Nanobody substitutions against a HicA family toxin

The target is a type II toxin-antitoxin system HicA family toxin, possibly one domain of it.

Target sequence: MSVNPLKNVSLKECRRFLLKVGCQNKRTTGGHEHWTRSDLLRPITIQTHIDPVPERIMKQIIKALEIDRDEFLEIMKSL

Starting nanobody, numbered sequentially rather than by an antibody scheme: QVQLQESGGGLVQPGGSLRLSCAASGTGSKLYSAGWYRQAPGKERELVASISRKGRAKYAESVEGRFTISRDNVKNTLYLQMNSLKPEDTAMYYCRDFTGNSWGQGTQVTVSS

In silico complex, binder last:
Amino acid sequence: MSVNPLKNVSLKECRRFLLKVGCQNKRTTGGHEHWTRSDLLRPITIQTHIDPVPERIMKQIIKALEIDRDEFLEIMKSL
Amino acid sequence: QVQLQESGGGLVQPGGSLRLSCAASGTGSKLYSAGWYRQAPGKERELVASISRKGRAKYAESVEGRFTISRDNVKNTLYLQMNSLKPEDTAMYYCRDFTGNSWGQGTQVTVSS
Repeated sequence: MSVNPLKNVSLKECRRFLLKVGCQNKRTTGGHEHWTRSDLLRPITIQTHIDPVPERIMKQIIKALEIDRDEFLEIMKSL
Repeated sequence: QVQLQESGGGLVQPGGSLRLSCAASGTGSKLYSAGWYRQAPGKERELVASISRKGRAKYAESVEGRFTISRDNVKNTLYLQMNSLKPEDTAMYYCRDFTGNSWGQGTQVTVSS
């Protein structure tokens, strides 16, 4: 059994993850950061004032990146 | 940490086929979600095809129906089968591991008579 890697992900950790997987912060508007990568249909958006990032948002992020939980855990361990 | 090595490029006539390979190596060298990009002279690098670890593929419109991305998770290798090649497919082709944000050095594909 592994710890739920999507719980208690800090905003700082989430940004490091997005950089690690090749996303770029293109725009910050109204308390939201918009992160892009060329294969994504729409930007990944995170709120700059919510820390830690809610689990449901982390689920949405990894789904958009087509990364499963085990893959996410391995990436986070490499940060 | 992931090292990527492309191969399989070359000179081919219009209508021809090539199969590109990308071998991933290095400590902890598991290839996750990955893709093929290409860059023609004077143009930006563009995504051609991507594939999730589970095998779900996506394609640029310009290559759909002609190119097939695939993977071998045992060999840790990514493939791009390119059929019905056109002069506009001429480019340096790069593989990318999205998870490690790693790029290979590229392999040249040239389509000309």

All structures and binding outcomes here come from computational prediction, not from measurement.

The first mutant combines S33->T in CDR1 with R53->Q in CDR2. S33 only brushes the target's L65, E66, I67 and E71, and R53 grazes E71. Affinity is expected to stay about level, so the starting design remains the template, meaning the best design so far. The mutant cannot be placed reliably on the target, which leaves its contacts unknown.

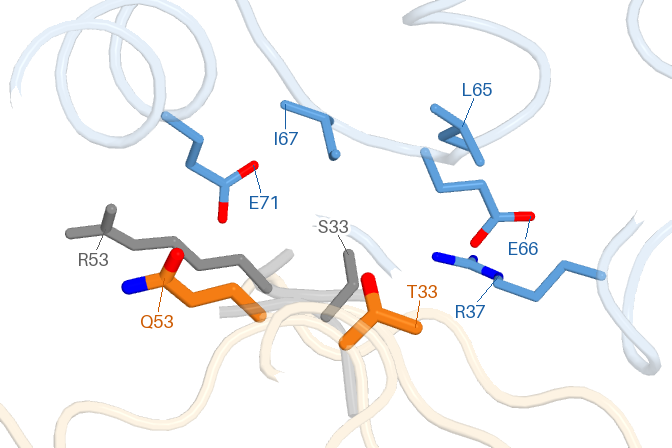
S33->T and R53->Q near target R37, L65, E66, I67 and E71, with old side chains gray, new ones orange and target residues blue. Throughout, dashed lines are the polar contacts of just the one model drawn; the text goes by what most predictions agree on, which may be fewer bonds.

Next come Y32->I in CDR1 and S52->V in CDR2. Y32 lies against the target's E71 and E74 and hydrogen bonds to E74, while S52 rests on E66. No real change in affinity is expected, and the template stays. The pose is uncertain, but since isoleucine cannot hydrogen bond through its side chain, the tyrosine's bond may be dispensable.

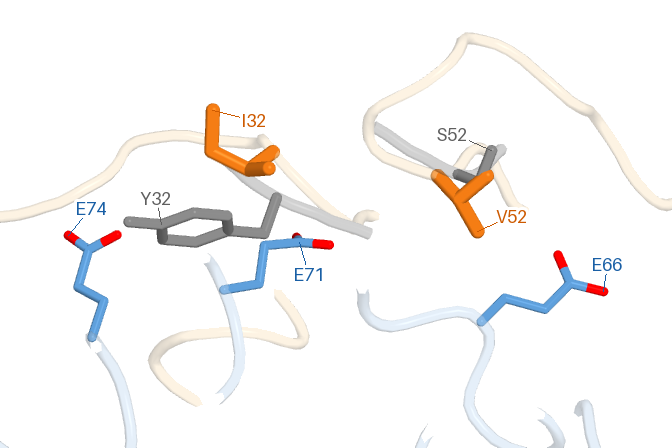
Y32->I and S52->V with target E66, E71 and E74.

S52->K replaces that same serine beside the target's E66, and T99->I replaces a CDR3 threonine touching the target's I75. The pair is expected to reduce affinity and is dropped. Lysine near an acid and isoleucine near a hydrophobe both sound sensible, but with no dependable pose I can only guess that one is too bulky.

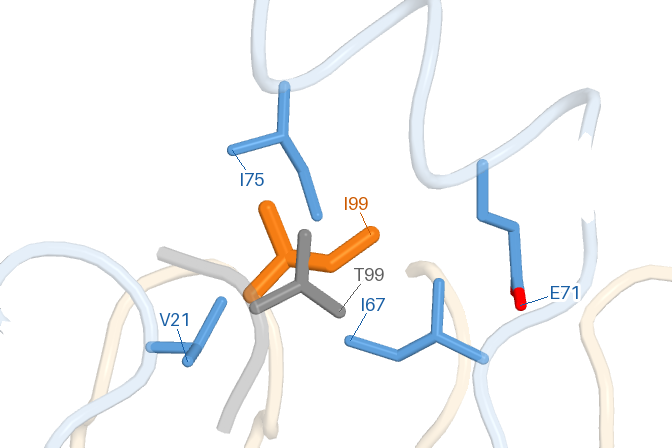
T99->I with target V21, I67, E71 and I75.

K54->T and K58->V remove two CDR2 lysines. K54 skims the target's D68, and K58 forms a salt bridge with E66. Lower affinity is expected, so neither is kept. The binding geometry is unresolved, though losing positive charge next to these acids is a plausible cause.

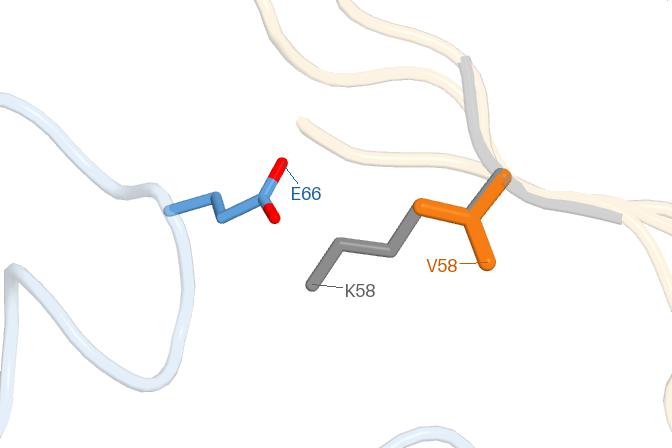
K58->V near target E66, with the mutant overlaid on the template's pose.

Another mutant pairs S33->N, at the serine loosely touching the target's L65 to I67 and E71, with K58->R, at the lysine bridging to E66. Expected affinity is about the same, and the template is retained. N33 hydrogen bonds to the backbone of target L65, while R58 bonds to the backbone of D39 and leans on L41. These gains may simply offset the lost salt bridge.

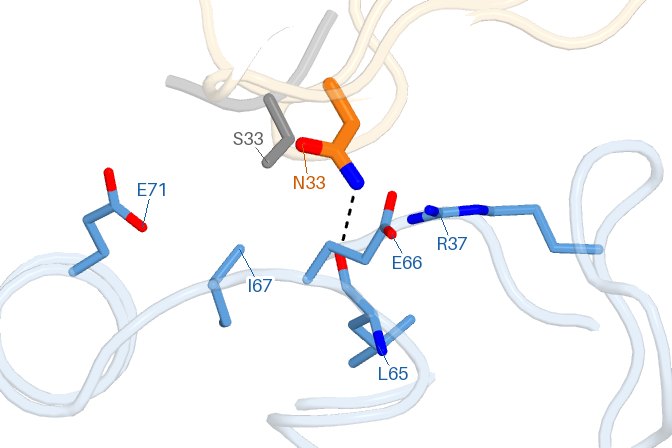
S33->N with target R37, L65, E66, I67 and E71.

In CDR3, F98->K replaces a ring lying against the target's R37 and D39, and T99->S trims the residue touching I75. This is expected to reduce affinity, and the template stands. No trustworthy pose emerges. Both substitutions give up nonpolar surface, and the lysine might also be repelled by R37.

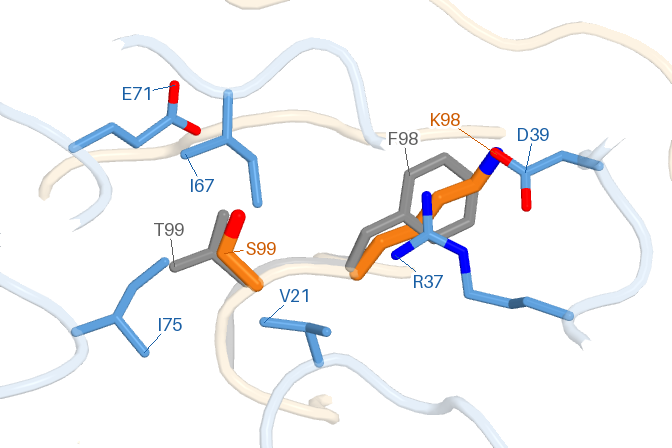
F98->K and T99->S overlaid on the template's pose, with target V21, R37, D39, I67, E71 and I75.

K54->R and G100->P alter residues that hardly reach the target, K54 near its D68 and CDR3's G100 near its K20. The pair is expected to leave affinity roughly unchanged and is not adopted. Its placement is uncertain, but keeping the charge at 54 and changing a marginal contact at 100 would fit a neutral result.

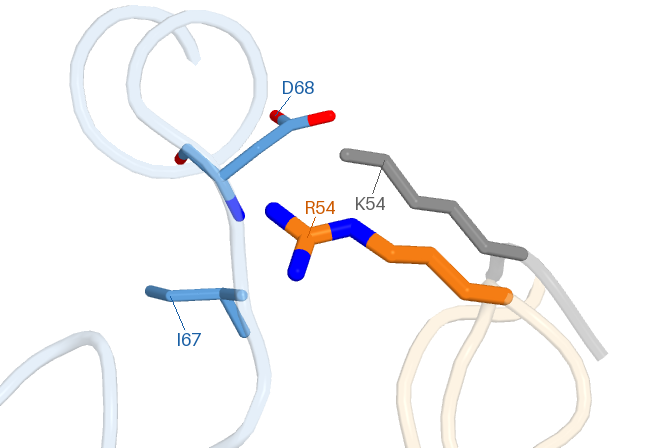
K54->R with target I67 and D68.

Y32->E swaps the tyrosine lying on the target's E71 and E74, and G100->Q adds a side chain near K20. A drop in affinity is expected, so both are discarded. There is no firm pose to inspect. Since the mutant with isoleucine at 32 holds level, I suspect repulsion between glutamates more than loss of the ring.

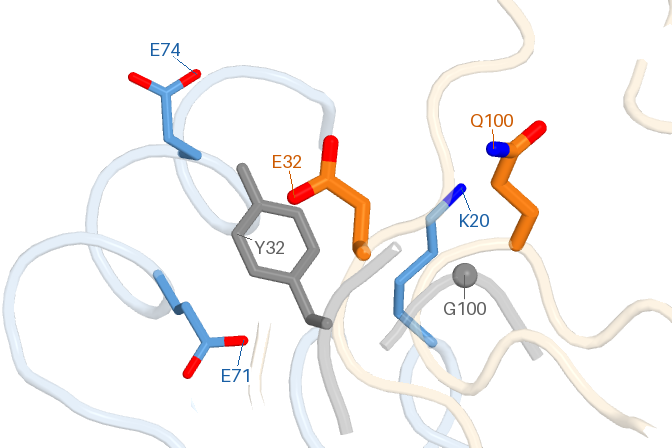
Y32->E and G100->Q with target K20, E71 and E74.

S52->V returns, at the serine against the target's E66, now with T99->V, at the threonine against I75. Affinity is expected to hold steady, leaving the template in place. The contacts cannot be read with confidence, but valine is nearly threonine's shape, so position 99 probably manages without its hydroxyl.

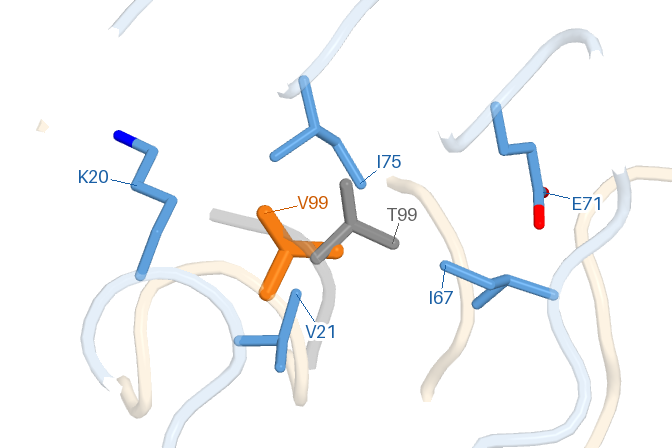
T99->V with target K20, V21, I67, E71 and I75.

S33->R goes in where serine brushes the target's L65 to I67 and E71, along with N101->K, where a CDR3 asparagine just reaches L19 and K20. The substitutions are expected to reduce affinity and are set aside. The pose is unreliable. Arginine may crowd a spot that tolerates threonine and asparagine, or the new lysine may repel target K20.

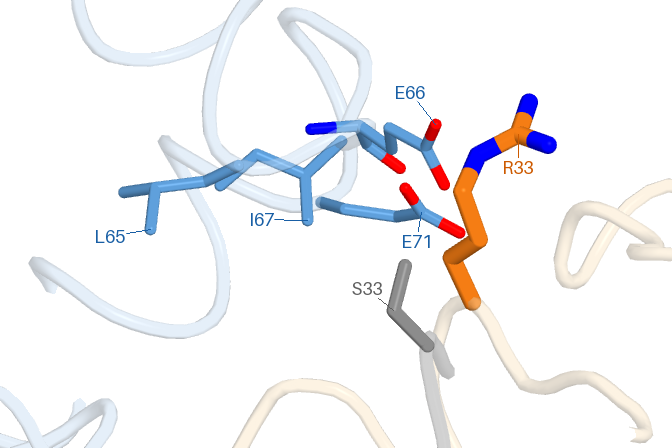
S33->R with target L65, E66, I67 and E71.

G28->H and G100->W replace two glycines. G28 in CDR1 has no consistent target contact, and G100 grazes the target's K20. This mutant is expected to enhance affinity, and it becomes the template. H28 rests against target E74 and hydrogen bonds to it, while W100 meets I75. Both rings probably fill unused space along that helix, though their contributions cannot be separated.

The nanobody also shifts. Its Y32 gains contact with target I67, S33 hydrogen bonds to D39, and the backbone of R53 bonds to E66. In exchange, Y32 loses its bond to E74, framework L47 leaves D39, and R56 in CDR2 loses its salt bridge with E66.

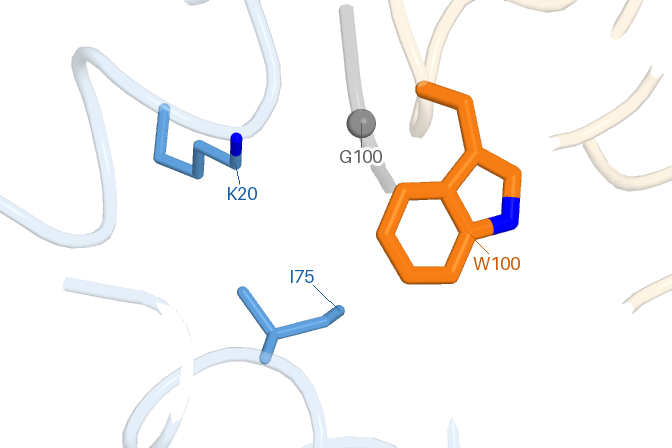
G100->W with target K20 and I75.

On this template, S52->H is tried with K58->R. S52 now only skims the target's E66, and K58 hydrogen bonds to the backbone of S38 and L40. Affinity is expected to fall, so the pair is not taken up. With no clear pose, the contacts offer no explanation.

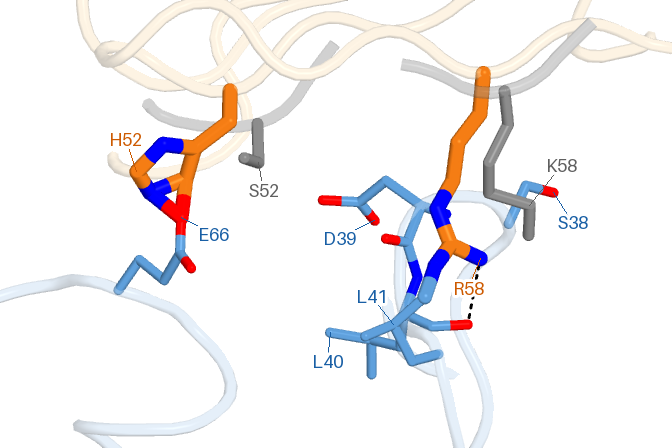
K58->R and S52->H with target S38, D39, L40, L41 and E66.

R53->S and K54->H change neighbors in CDR2. R53 now lies against the target's E66, hydrogen bonds with it through backbone atoms of both residues, and forms a salt bridge with E71. K54 also touches E66. The mutant is expected to reduce affinity and is dropped. Its pose is doubtful, but serine cannot replace the salt bridge, and both substitutions remove positive charge facing an acidic patch.

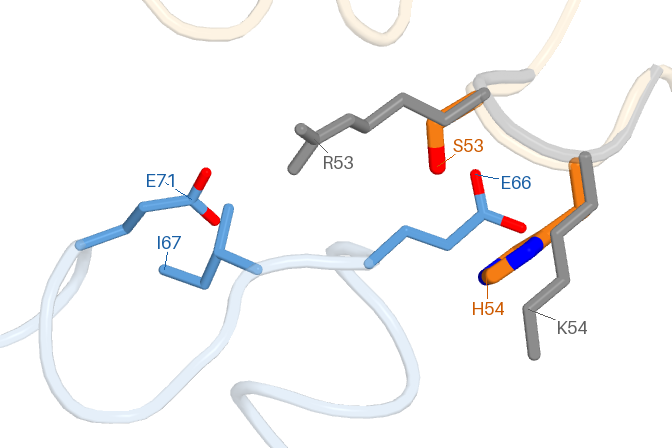
R53->S and K54->H overlaid on the template's pose, with target E66, I67 and E71.

H28->P replaces the histidine bonded to the target's E74, and T99->S shortens a residue now in light contact with K20, V21, R37 and I75. Reduced affinity is expected, and the template is unchanged. No pose is well supported. Proline cannot donate histidine's hydrogen bond, although the serine, seen in an earlier weaker mutant, may share the blame.

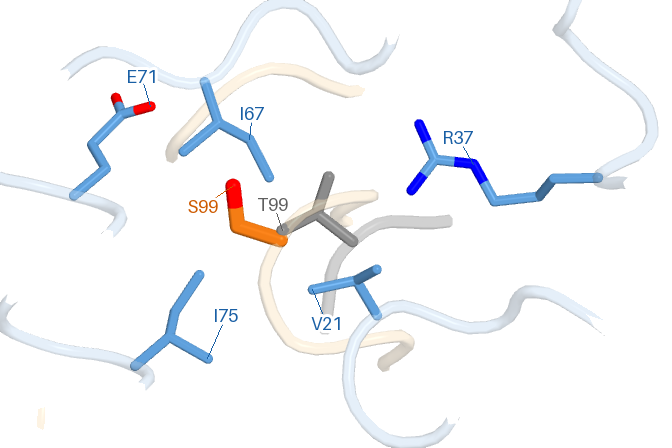
T99->S with target V21, R37, I67, E71 and I75.

With K54->N and F98->L, the residues replaced are the lysine touching the target's E66 and the phenylalanine against R37 and D39. The pair is expected to reduce affinity, so it is not kept. N54 has no lasting target contact, whereas L98 still touches R37 and D39 and bonds to R37 through its own backbone. That points toward the lost lysine, but leucine may also cover the site less well than a ring.

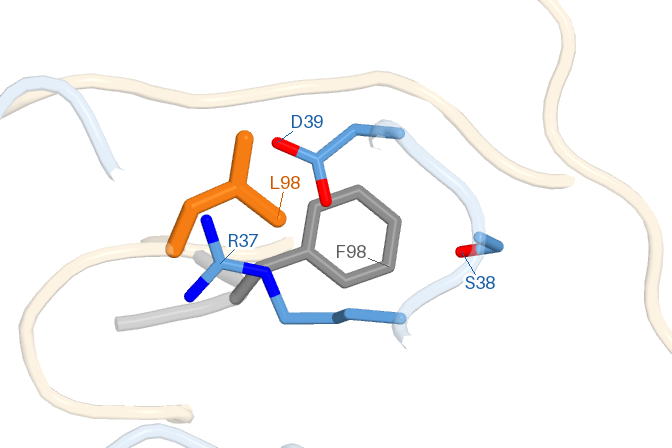
F98->L with target R37, S38 and D39.

H28->E and R53->H change the partners of the target's E74 and of its E66 and E71, respectively. Here affinity is expected to decline, and the template stays. The pose is unsettled, but E28 would face another acid, and a short, mostly neutral histidine is a poor stand-in for arginine in a salt bridge.

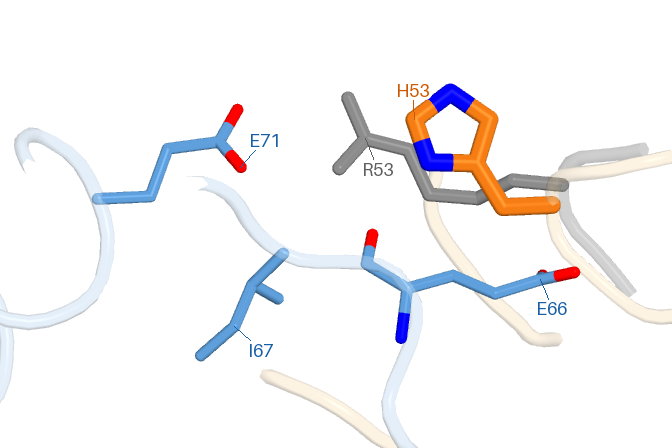
R53->H overlaid on the template's pose, with target E66, I67 and E71.

S50->R enlarges a CDR2 serine lying against the target's D39, while R53->E reverses the charge facing E66 and E71. This is expected to reduce affinity sharply, and both are rejected. No credible pose is found. Charge repulsion at 53 is a likely cause, possibly compounded by crowding at 50.

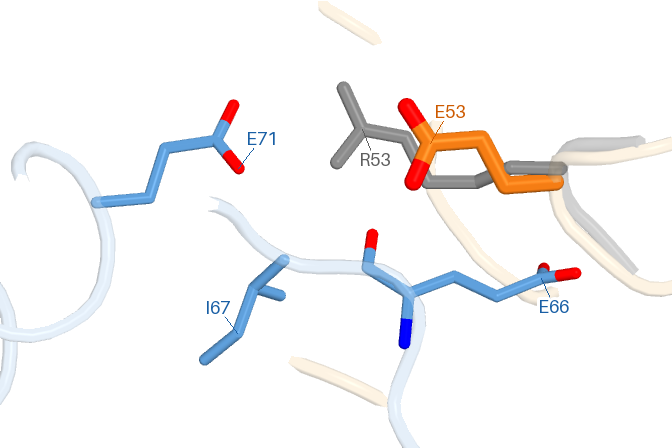
R53->E overlaid on the template's pose, with target E66, I67 and E71.

K30->N in CDR1 is combined with S52->H. In this template K30 only grazes the target's E71, and S52 only grazes E66. The mutant is expected to enhance affinity greatly and takes over as the template. H52 sits against E66 and hydrogen bonds to it, while N30 makes no regular contact. Elsewhere, the nanobody's L47 regains target D39, W100 reaches E71, and N101 bonds to the backbone of K20. Y32 leaves I67 and E71, and S33 loses its bond to D39.

Histidine plausibly closes a gap that serine leaves. Yet the same substitution fared worse alongside K58->R, so its value seems to depend on context, and N30 may matter indirectly.

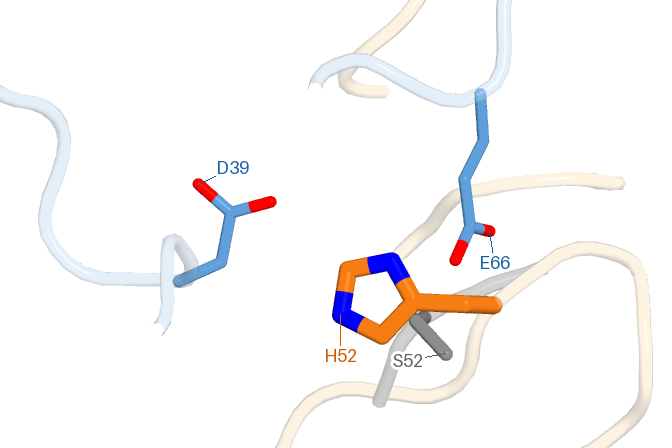
S52->H with target D39 and E66.

S33->N and K58->R are then tested on this template, where S33 lightly touches the target's D39, L65 and E66, and K58 bonds to the backbone of S38 and L40. The pair is expected to enhance affinity, and both are carried forward. N33 hydrogen bonds to the backbone of target E66, R58 bonds to the backbone of D39 and lies against L41, and T99 gains contact with I67. This pair was neutral on the starting design. It may pay off here because the lysine at 58 no longer has a salt bridge to lose.

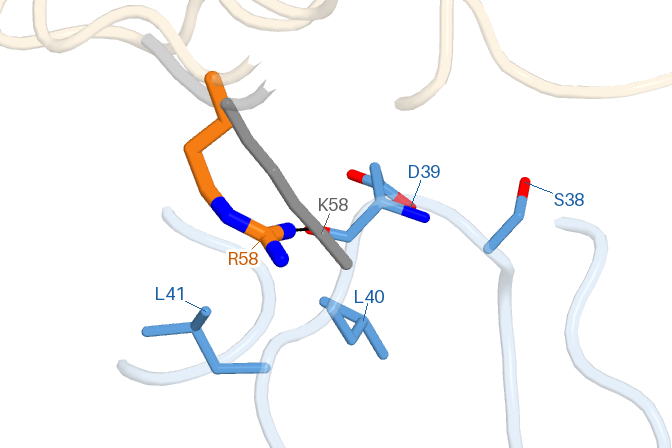
K58->R with target S38, D39, L40 and L41.

That mutant is the best overall, carrying G28->H, K30->N, S33->N, S52->H, K58->R and G100->W. It has a confidently modelled interface and is expected to enhance affinity greatly over the start.

Final sequence: QVQLQESGGGLVQPGGSLRLSCAASGTHSNLYNAGWYRQAPGKERELVASIHRKGRARYAESVEGRFTISRDNVKNTLYLQMNSLKPEDTAMYYCRDFTWNSWGQGTQVTVSS

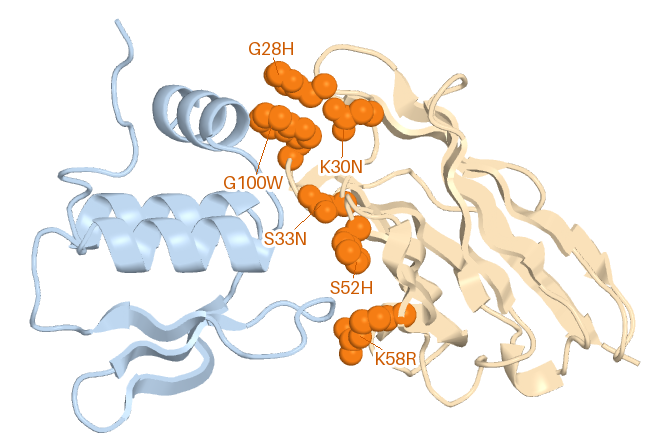
The final complex, with the target pale blue, the nanobody pale orange and side chains that differ from the start as orange spheres.

The predictions favor hydrogen bond donors and positive charge around the target's E66 and E71. In the nanobody, that means asparagine at 33, histidine at 52, and arginines at 53 and 56, which form salt bridges with E71 and E66 respectively in the final model. Keeping position 54 basic also looks helpful. Along the target's E71 to I75 helix they favor rings, with H28 against E74 and W100 across E71, E74 and I75. Beside them, a compact T99 meets target I67, and N101 bonds to the backbone of K20 and touches V21.

The target's R37 to L41 loop is held by the nanobody's F98 against R37 and D39, framework Y37 bonding to S38, L47 against S38 and D39, and a long R58 that offers both a backbone hydrogen bond and contact with L41.

The predictions disfavor glutamate at nanobody positions 28, 32 and 53, and mutants that replace F98, shrink T99 or put long basic side chains at 33, 50, 52 or 101. Since every substitution was tested in a pair, these preferences are inferences, and a substitution that does little on one template can be worth retrying on another.